User: The target is a bacterial DUF1653 domain-containing protein, possibly just one domain of it, and the binder is a nanobody.

Target sequence: MTETEARALATHRHYKGGLYRVIGVARHSETEEAMIVYEHLWPHERGLWVRPAAMFNETLADGTPRFAPLDIPL

Starting nanobody: QVQLVESGGGLVQAGGSLRLSCVVSGSIPGPYIMGWYRQAPGKQRELVAAIRSSGYIYYVDSVKGRFTISKDNAKKTVYLQMNSLKPEDTADYFCNLLAVGVIPREVWGQGTQVTVSS

A model of the two together, with the target as the first chain:
């Protein structure tokens, strides 16, 4: 997928610059932990991923979000 | 509770035009991304056009200059104007909405068939 297409579809930007699309929240069937369901759009190969919500929403030591929401005011 | 209802599909001869509509029912909390996707028999579903609540618009190369995506915020409707239709545009067309927020939610419409005859 091109960067231009990914910028149209992305919900988040990773702190290293990658573009991602969160498509939902699921529950882990055994632990009931909230899991973020998301796509890696760009760069490189697209992929569908899942990660615990706490890990997805974490901030780095300098306060930078690991995945910064797009289109949400500061 | 958000639902998408598509309309406007049908049979049209090559060179003709159709206008697809996608009406959003319910409230959309915060920013969103809406798009039109299509799926021809035996192919994967592909993006056709997208519009963000910010106004950013994207088209795939195969439809640039022929298709126009637009929105009417008062009617909560997104349109796809399809001009200069080709047989290769034949597909099921699906509306998609992704509400961007603390709890993102993706919604698909049921689809509307577009058939372009030569």
């Amino acid at each position: 997928m091109t960067e231009t297409e990914a910028r149209a579809l992305a919900t988040h930007r990773h702190y290293k610059g990658g573009l991602y699309r969160v498509i939902g929240v699921a529950r882990h069937s055994e632990t009931e932990e909230a899991m973020i369901v998301y796509e890696h759009l760009w760069p490189h190969e697209r992929g569908l991923w899942v990660r615990p919500a706490a890990m997805f929403n974490e901030t780095l030591a300098d306060g930078t979000p690991r995945f910064a929401p797009l289109d949400i005011p500061l | 509770q958000v639902q998408l209802v598509e309309s406007g599909g049908g049979l049209v001869q090559a060179g003709g035009s159709l206008r697809l509509s996608c009406v959003v029912s319910g409230s959309i909390p915060g920013p969103y991304i809406m798009g039109w996707y299509r799926q021809a028999p035996g192919k994967q579903r592909e993006l056709v056009a997208a519009i963000r609540s910010s106004g950013y618009i994207y088209y795939v190369d195969s439809v640039k200059g022929r298709f126009t995506i637009s929105k009417d915020n008062a009617k909560k409707t997104v349109y796809l104007q399809m001009n200069s239709l080709k047989p290769e545009d034949t597909a099921d067309y699906f509306c998609n909405l992704l509400a961007v927020g603390v709890i993102p939610r993706e919604v698909w419409g049921q689809g509307t068939q577009v058939t372009v005859s030569s």

What site does the nanobody occupy?

Expert: With each chain numbered sequentially, not by an antibody scheme, the site spans a target helix bearing T4, E5, R7, A8 and L9, strands bearing T11 and R21 to I23, and a loop near D71. The nanobody's CDR2 meets the helix through R52, Y56 and Y58, while its CDR3 surrounds target R21 with N96, L98 and E106.

All structures and outcomes here are computed, not measured in an experiment. Each variant is compared with the reference, meaning the best design so far.

User: Is Y58F/R105S a gain, a loss or neutral for binding?

Expert: Neutral in the prediction, so the starting design remains the reference. Binder F58 rests against target T4, E5 and A8 just as tyrosine does, suggesting that the hydroxyl is dispensable there. In CDR3, neither arginine nor serine at 105 keeps a consistent contact with the target.

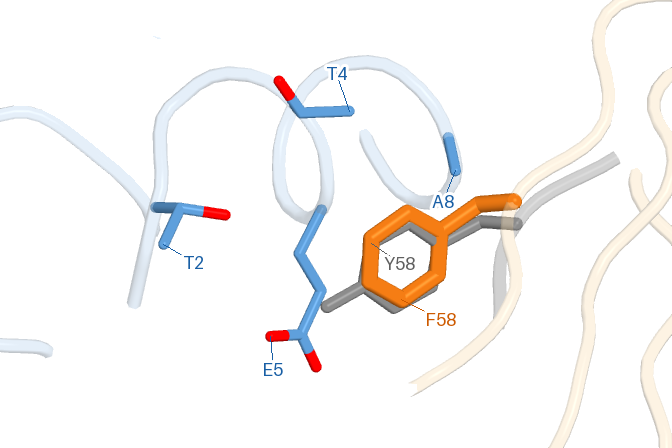
Y58F is shown beside target T2, T4, E5 and A8, with the old side chain gray, the new one orange and target residues blue. Here and below, any dashes link polar atoms that lie close in one sampled model; a bond that most other predictions lack is treated as absent in the text.

User: Could Y58F/L98V weaken the interaction?

Expert: Unlikely; it is predicted to strengthen it, and this variant becomes the reference. Binder F58 keeps the helix contacts, while the shorter V98 in CDR3 stays against target R21 but leaves T11. Binder P31 also reaches target I72, and binder Y56 hydrogen-bonds to the backbone of target T4. That bond appears in the neutral variant too, so it is hardly a full explanation, and neither replacement is tested alone.

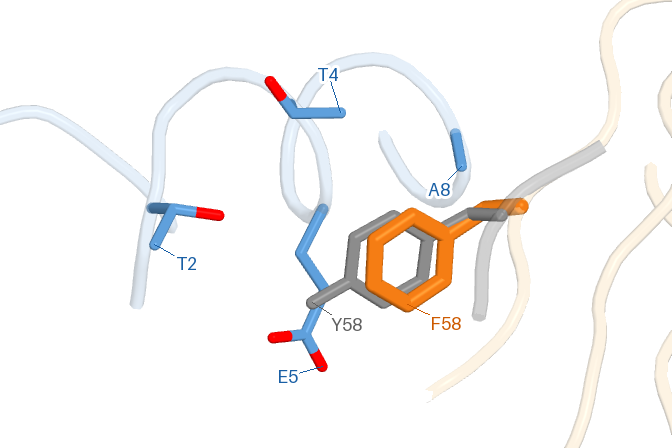
Y58F is shown with target T2, T4, E5 and A8.

User: Does R52I/Y56N bring about stronger binding than the reference?

Expert: No, predicted binding weakens sharply, and the nanobody can no longer be placed reliably. In the reference, binder R52 hydrogen-bonds to the backbone of target R7, A8 and A10 and forms a salt bridge with D71. Binder Y56 lies against target R7 and A8. Isoleucine cannot supply arginine's polar bonds, and asparagine lacks tyrosine's broad ring, so either could contribute.

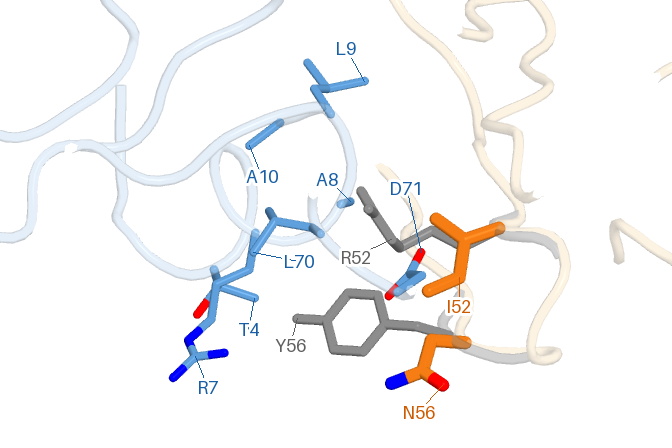
R52I/Y56N is overlaid on the reference pose near target T4, R7, A8, A10 and D71.

User: If we make R52F/Y56F, do we lose affinity?

Expert: Yes, predicted affinity falls steeply, again without a trustworthy arrangement of the complex. Phenylalanine preserves a ring at binder 56 and bulk at 52, but neither side chain can hydrogen-bond to the target backbone. Arginine is well suited to the exposed carbonyls at a helix end, and size alone probably cannot substitute.

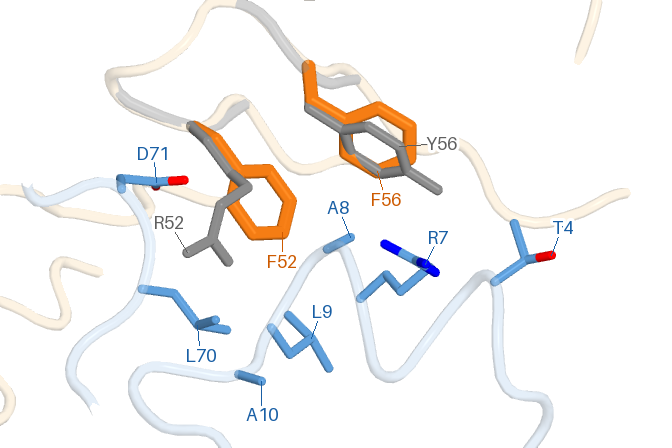
R52F/Y56F is overlaid on the reference pose near target T4, R7, A8, A10 and D71.

User: Is F58V/V98I an improvement over the reference?

Expert: No, it is modelled as a large step backward, with the binding geometry left uncertain. Valine at binder 58 is probably too short to span target T4, E5 and A8 as the ring does. Isoleucine at binder 98 adds only one carbon near target R21, but its effect cannot be separated out.

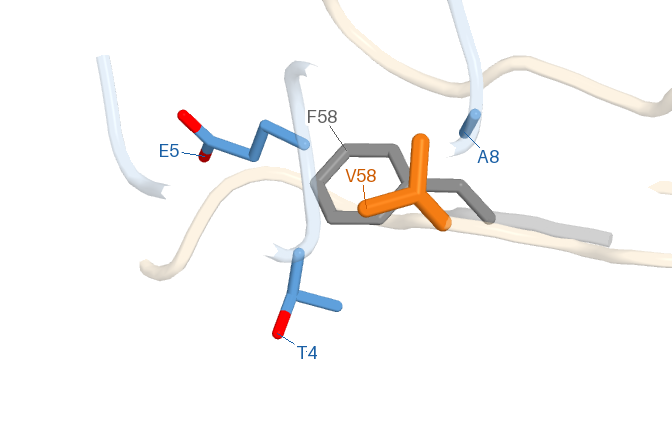
F58V is shown with target T4, E5 and A8.

User: How would you label A50V/V98L: gain, loss or neutral?

Expert: A predicted gain, and it becomes the reference. In CDR2, A50 only grazes target A8 and L9, whereas valine sits against both, plausibly filling a small hydrophobic gap. The restored binder L98 contacts target I23 as well as R21. Binder P104 gains target G24, while binder P31 leaves target D71 and I72, and binder I33 loosens from target L9. Both valine and leucine at 98 appear in improved variants, so their order is unsettled.

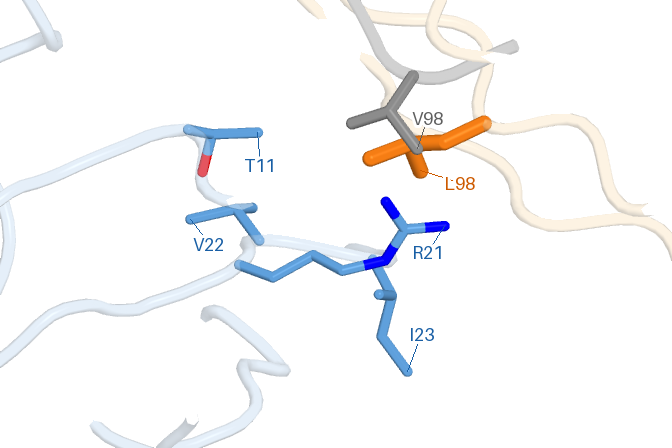
V98L is shown with target T11, R21, V22 and I23.

User: Could P31K/S54N/V100T weaken the interaction?

Expert: Unlikely; binding is expected to strengthen, and all three replacements join the reference. In CDR2, S54 hydrogen-bonds to the backbone of target P73 and L74, whereas the longer asparagine bonds to that of I72 and still touches L74. Binder positions 31 in CDR1 and 100 in CDR3 both let go of target L74, and binder T100 only skims target T11. These mostly lost or shifted contacts do not readily explain the gain.

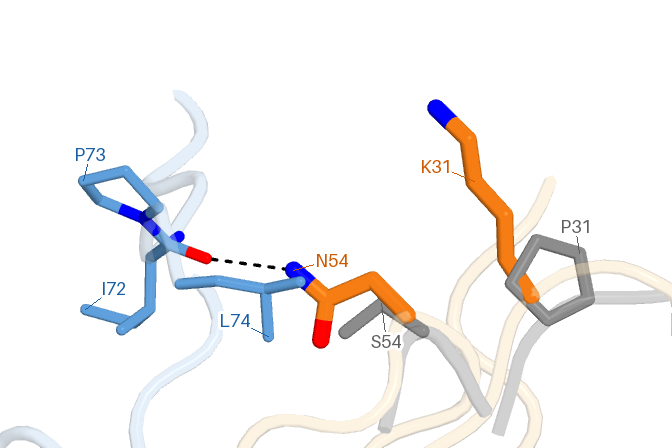
S54N and P31K are shown with target I72, P73 and L74.

User: Does N54L/L98W give stronger binding?

Expert: No, computed binding is much weaker. Binder L54 touches target D71 but has no amide to keep the bond to the I72 backbone. Binder W98 still meets target R21 and I23, yet nearby binder N96 loses its hydrogen bond to target R21, and binder V50 parts from target L9. The bulky indole may be displacing its neighbours.

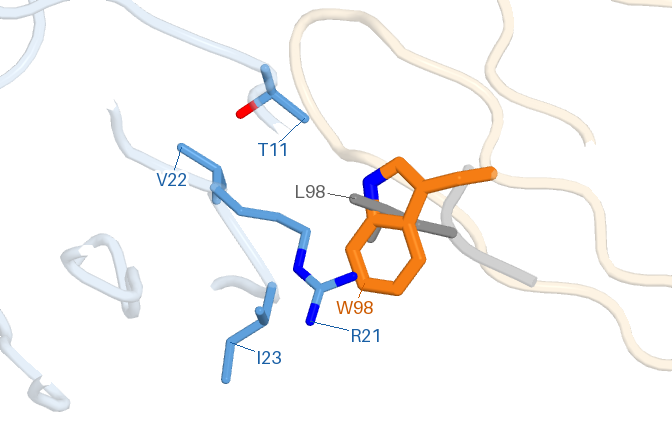
L98W is shown with target T11, R21, V22 and I23.

User: Would Y56F/L98S cost us affinity?

Expert: Yes, predicted affinity drops greatly. Binder F56 retains target A8 but loses tyrosine's contact with I72. Where binder L98 lies against target R21 and I23, serine merely brushes the strands, and binder P104 also loses target G24 and V25. A small polar side chain probably leaves this surface poorly covered, though both replacements may contribute.

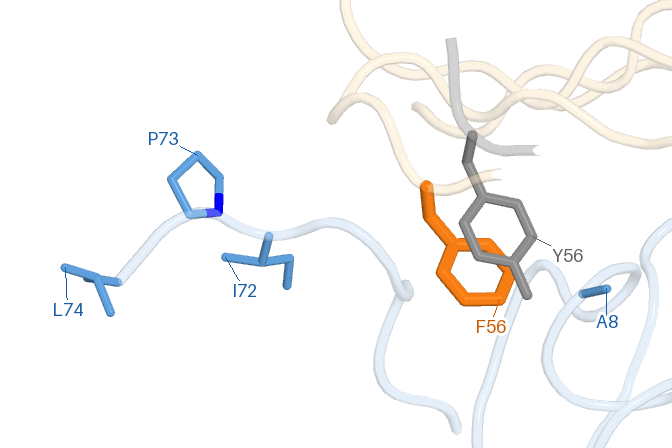
Y56F is shown with target A8, I72, P73 and L74.

User: Does L98K/R105G improve on the reference?

Expert: No, the prediction is a major setback, with no dependable placement of the nanobody. Lysine at binder 98 would put a positive charge beside target R21, where leucine offers a nonpolar surface. Binder R105 only grazes target I23, but glycine could make CDR3 floppier. Both explanations are inferences from the reference structure.

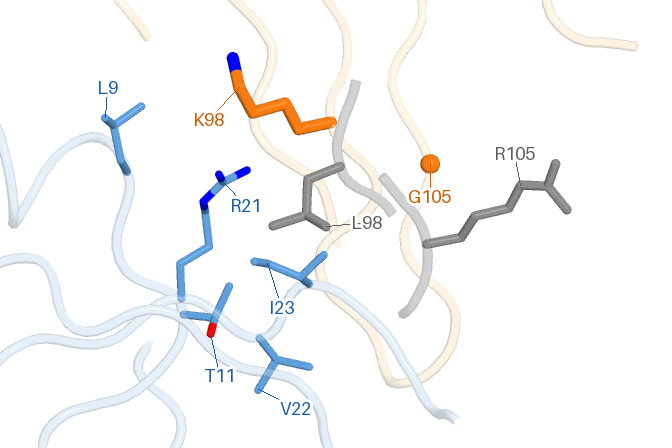
L98K/R105G is shown with target L9, T11, R21, V22 and I23.

User: Does F58Y/N96G count as a gain, a loss or neutral?

Expert: A predicted loss. Either ring at binder 58 covers target T4, E5 and A8. Glycine at binder 96, however, removes the hydrogen bond to target R21, and binder E106 no longer leans on target I23. The missing asparagine is the likelier cause, although it is not tested alone.

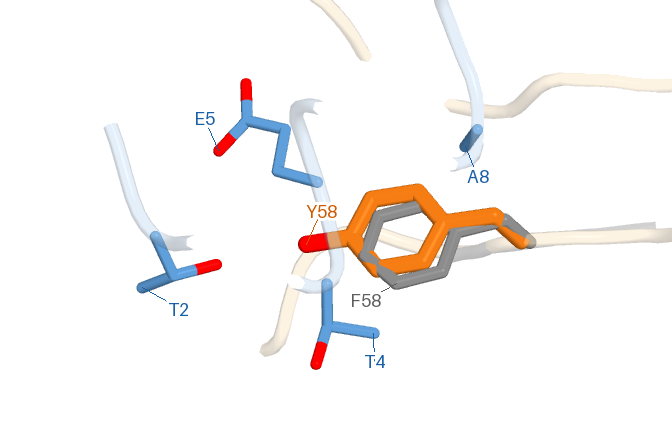
F58Y is shown with target T2, T4, E5 and A8.

User: Might R52Y/L98E/E106Q weaken the interaction?

Expert: Yes, it is predicted to weaken it severely, and no reliable complex emerges. Tyrosine is unlikely to reproduce binder R52's bonds to the backbone of target R7, A8 and A10. Glutamate at binder 98 brings charge beside the nonpolar target I23. Glutamine at binder 106 would ease repulsion from target E39, but sacrifices the salt bridge to target R21.

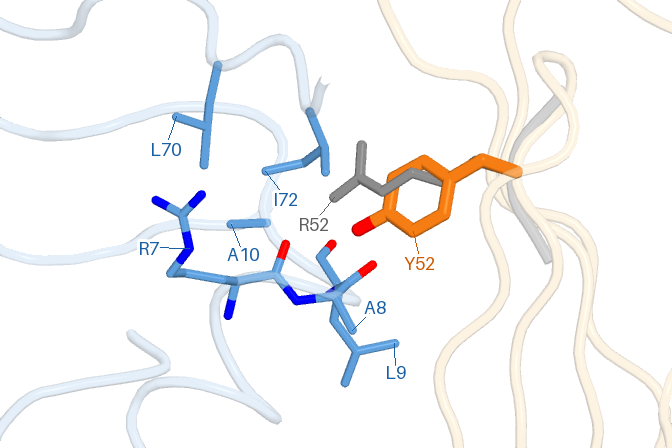
R52Y is overlaid on the reference pose near target R7, A8, A10 and I72.

User: Does stronger binding result from G55L/Y56I/R105V?

Expert: No, modelled binding weakens greatly. Binder Y56 bridges target A8 and I72, whereas isoleucine holds neither, and binder R52 also loses target I72. Binder L55 finds no lasting contact and may strain a CDR2 turn that suits glycine. Binder V105, like the arginine it replaces, scarcely reaches target I23, so the contacts point toward CDR2.

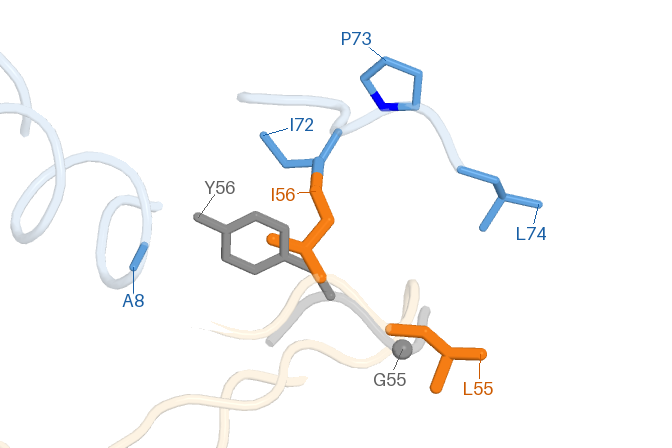
Y56I and G55L are shown with target A8, I72, P73 and L74.

User: If we make I33Y/L98Q, does affinity fall?

Expert: Yes, computed affinity falls a long way, despite new hydrogen bonds. In CDR1, the lightly touching I33 becomes a tyrosine bonded to the backbone of target L9. Binder Q98 bonds to target R21 and the V22 backbone but gives up leucine's contact with I23. Binder V50 loses target L9, and binder R52 and N54 lose their holds on target I72. The new polar bonds apparently cannot repay these losses.

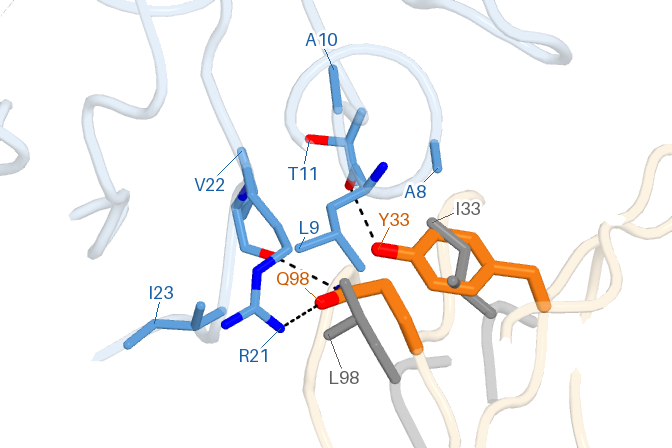
L98Q and I33Y are shown with target L9, T11, R21, V22 and I23.

User: Is F58I/N96Y an improvement?

Expert: No, it is predicted to bind far less well, and its position on the target is unresolved. Isoleucine at binder 58 removes the flat ring from the target helix, while tyrosine at binder 96 replaces a compact hydrogen-bond partner of target R21. A poor fit at either place could be responsible.

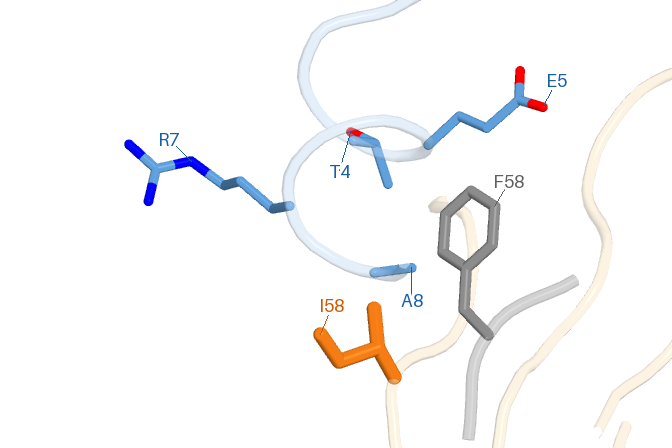
F58I is shown with target T4, E5, R7 and A8.

User: Which label fits N54V/F58L: gain, loss or neutral?

Expert: Loss, according to the prediction. Binder V54 touches target I72 but cannot make asparagine's hydrogen bond to its backbone, and binder Y56 loses that residue. Binder L58 still reaches target T4, E5 and A8, so leucine may partly stand in for the ring, but the two effects are not separable.

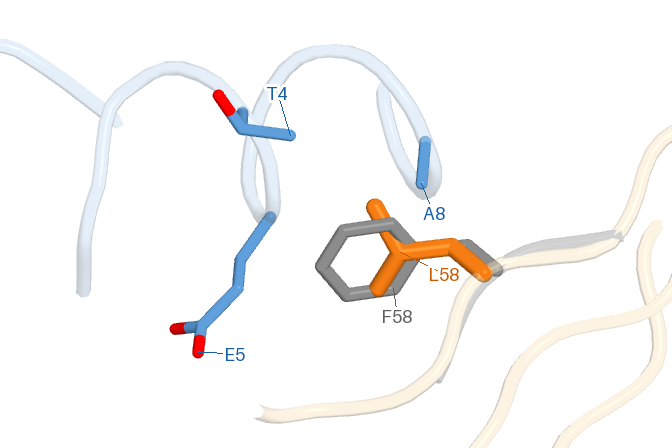
F58L is shown with target T4, E5 and A8.

User: Which design is best overall?

Expert: The one carrying P31K/A50V/S54N/Y58F/V100T, with position 98 back at its original leucine. It is predicted to bind far better than the starting nanobody, and its interface is modelled with confidence.

Final sequence: QVQLVESGGGLVQAGGSLRLSCVVSGSIPGKYIMGWYRQAPGKQRELVAVIRSNGYIFYVDSVKGRFTISKDNAKKTVYLQMNSLKPEDTADYFCNLLATGVIPREVWGQGTQVTVSS

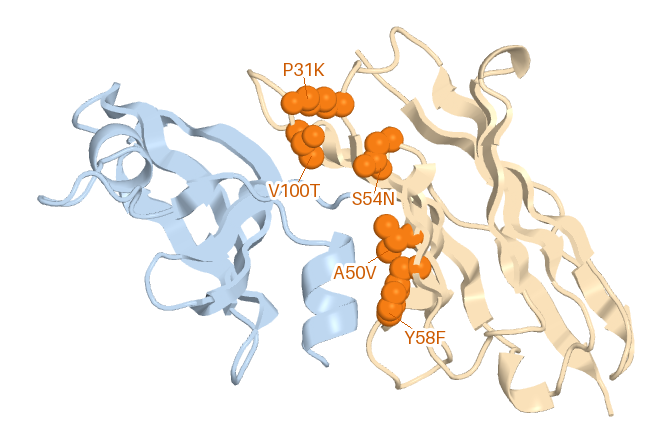
The whole final complex shows the target in pale blue and the binder in pale orange, with side chains that differ from the start as orange spheres.

User: What does this target want from a binder?

Expert: Along the target helix, the predictions favor close nonpolar cover: binder V50 against target A8 and L9, and aromatic rings at binder 56 and 58. They also favor hydrogen-bond donors for the target backbone, with binder R52 at the helix end and binder N54 at target I72.

On the strands, they favor surrounding target R21 with an amide at binder 96, a medium aliphatic side chain such as leucine or valine at 98, and an acid at 106, while binder P104 covers target V22, G24 and V25.

Predicted binding suffers in variants that replace binder R52, Y56 or N96, put aliphatic side chains at 54 or 58, or make 98 polar, charged or very bulky. Because every variant combines replacements, these preferences are inferred from patterns across them.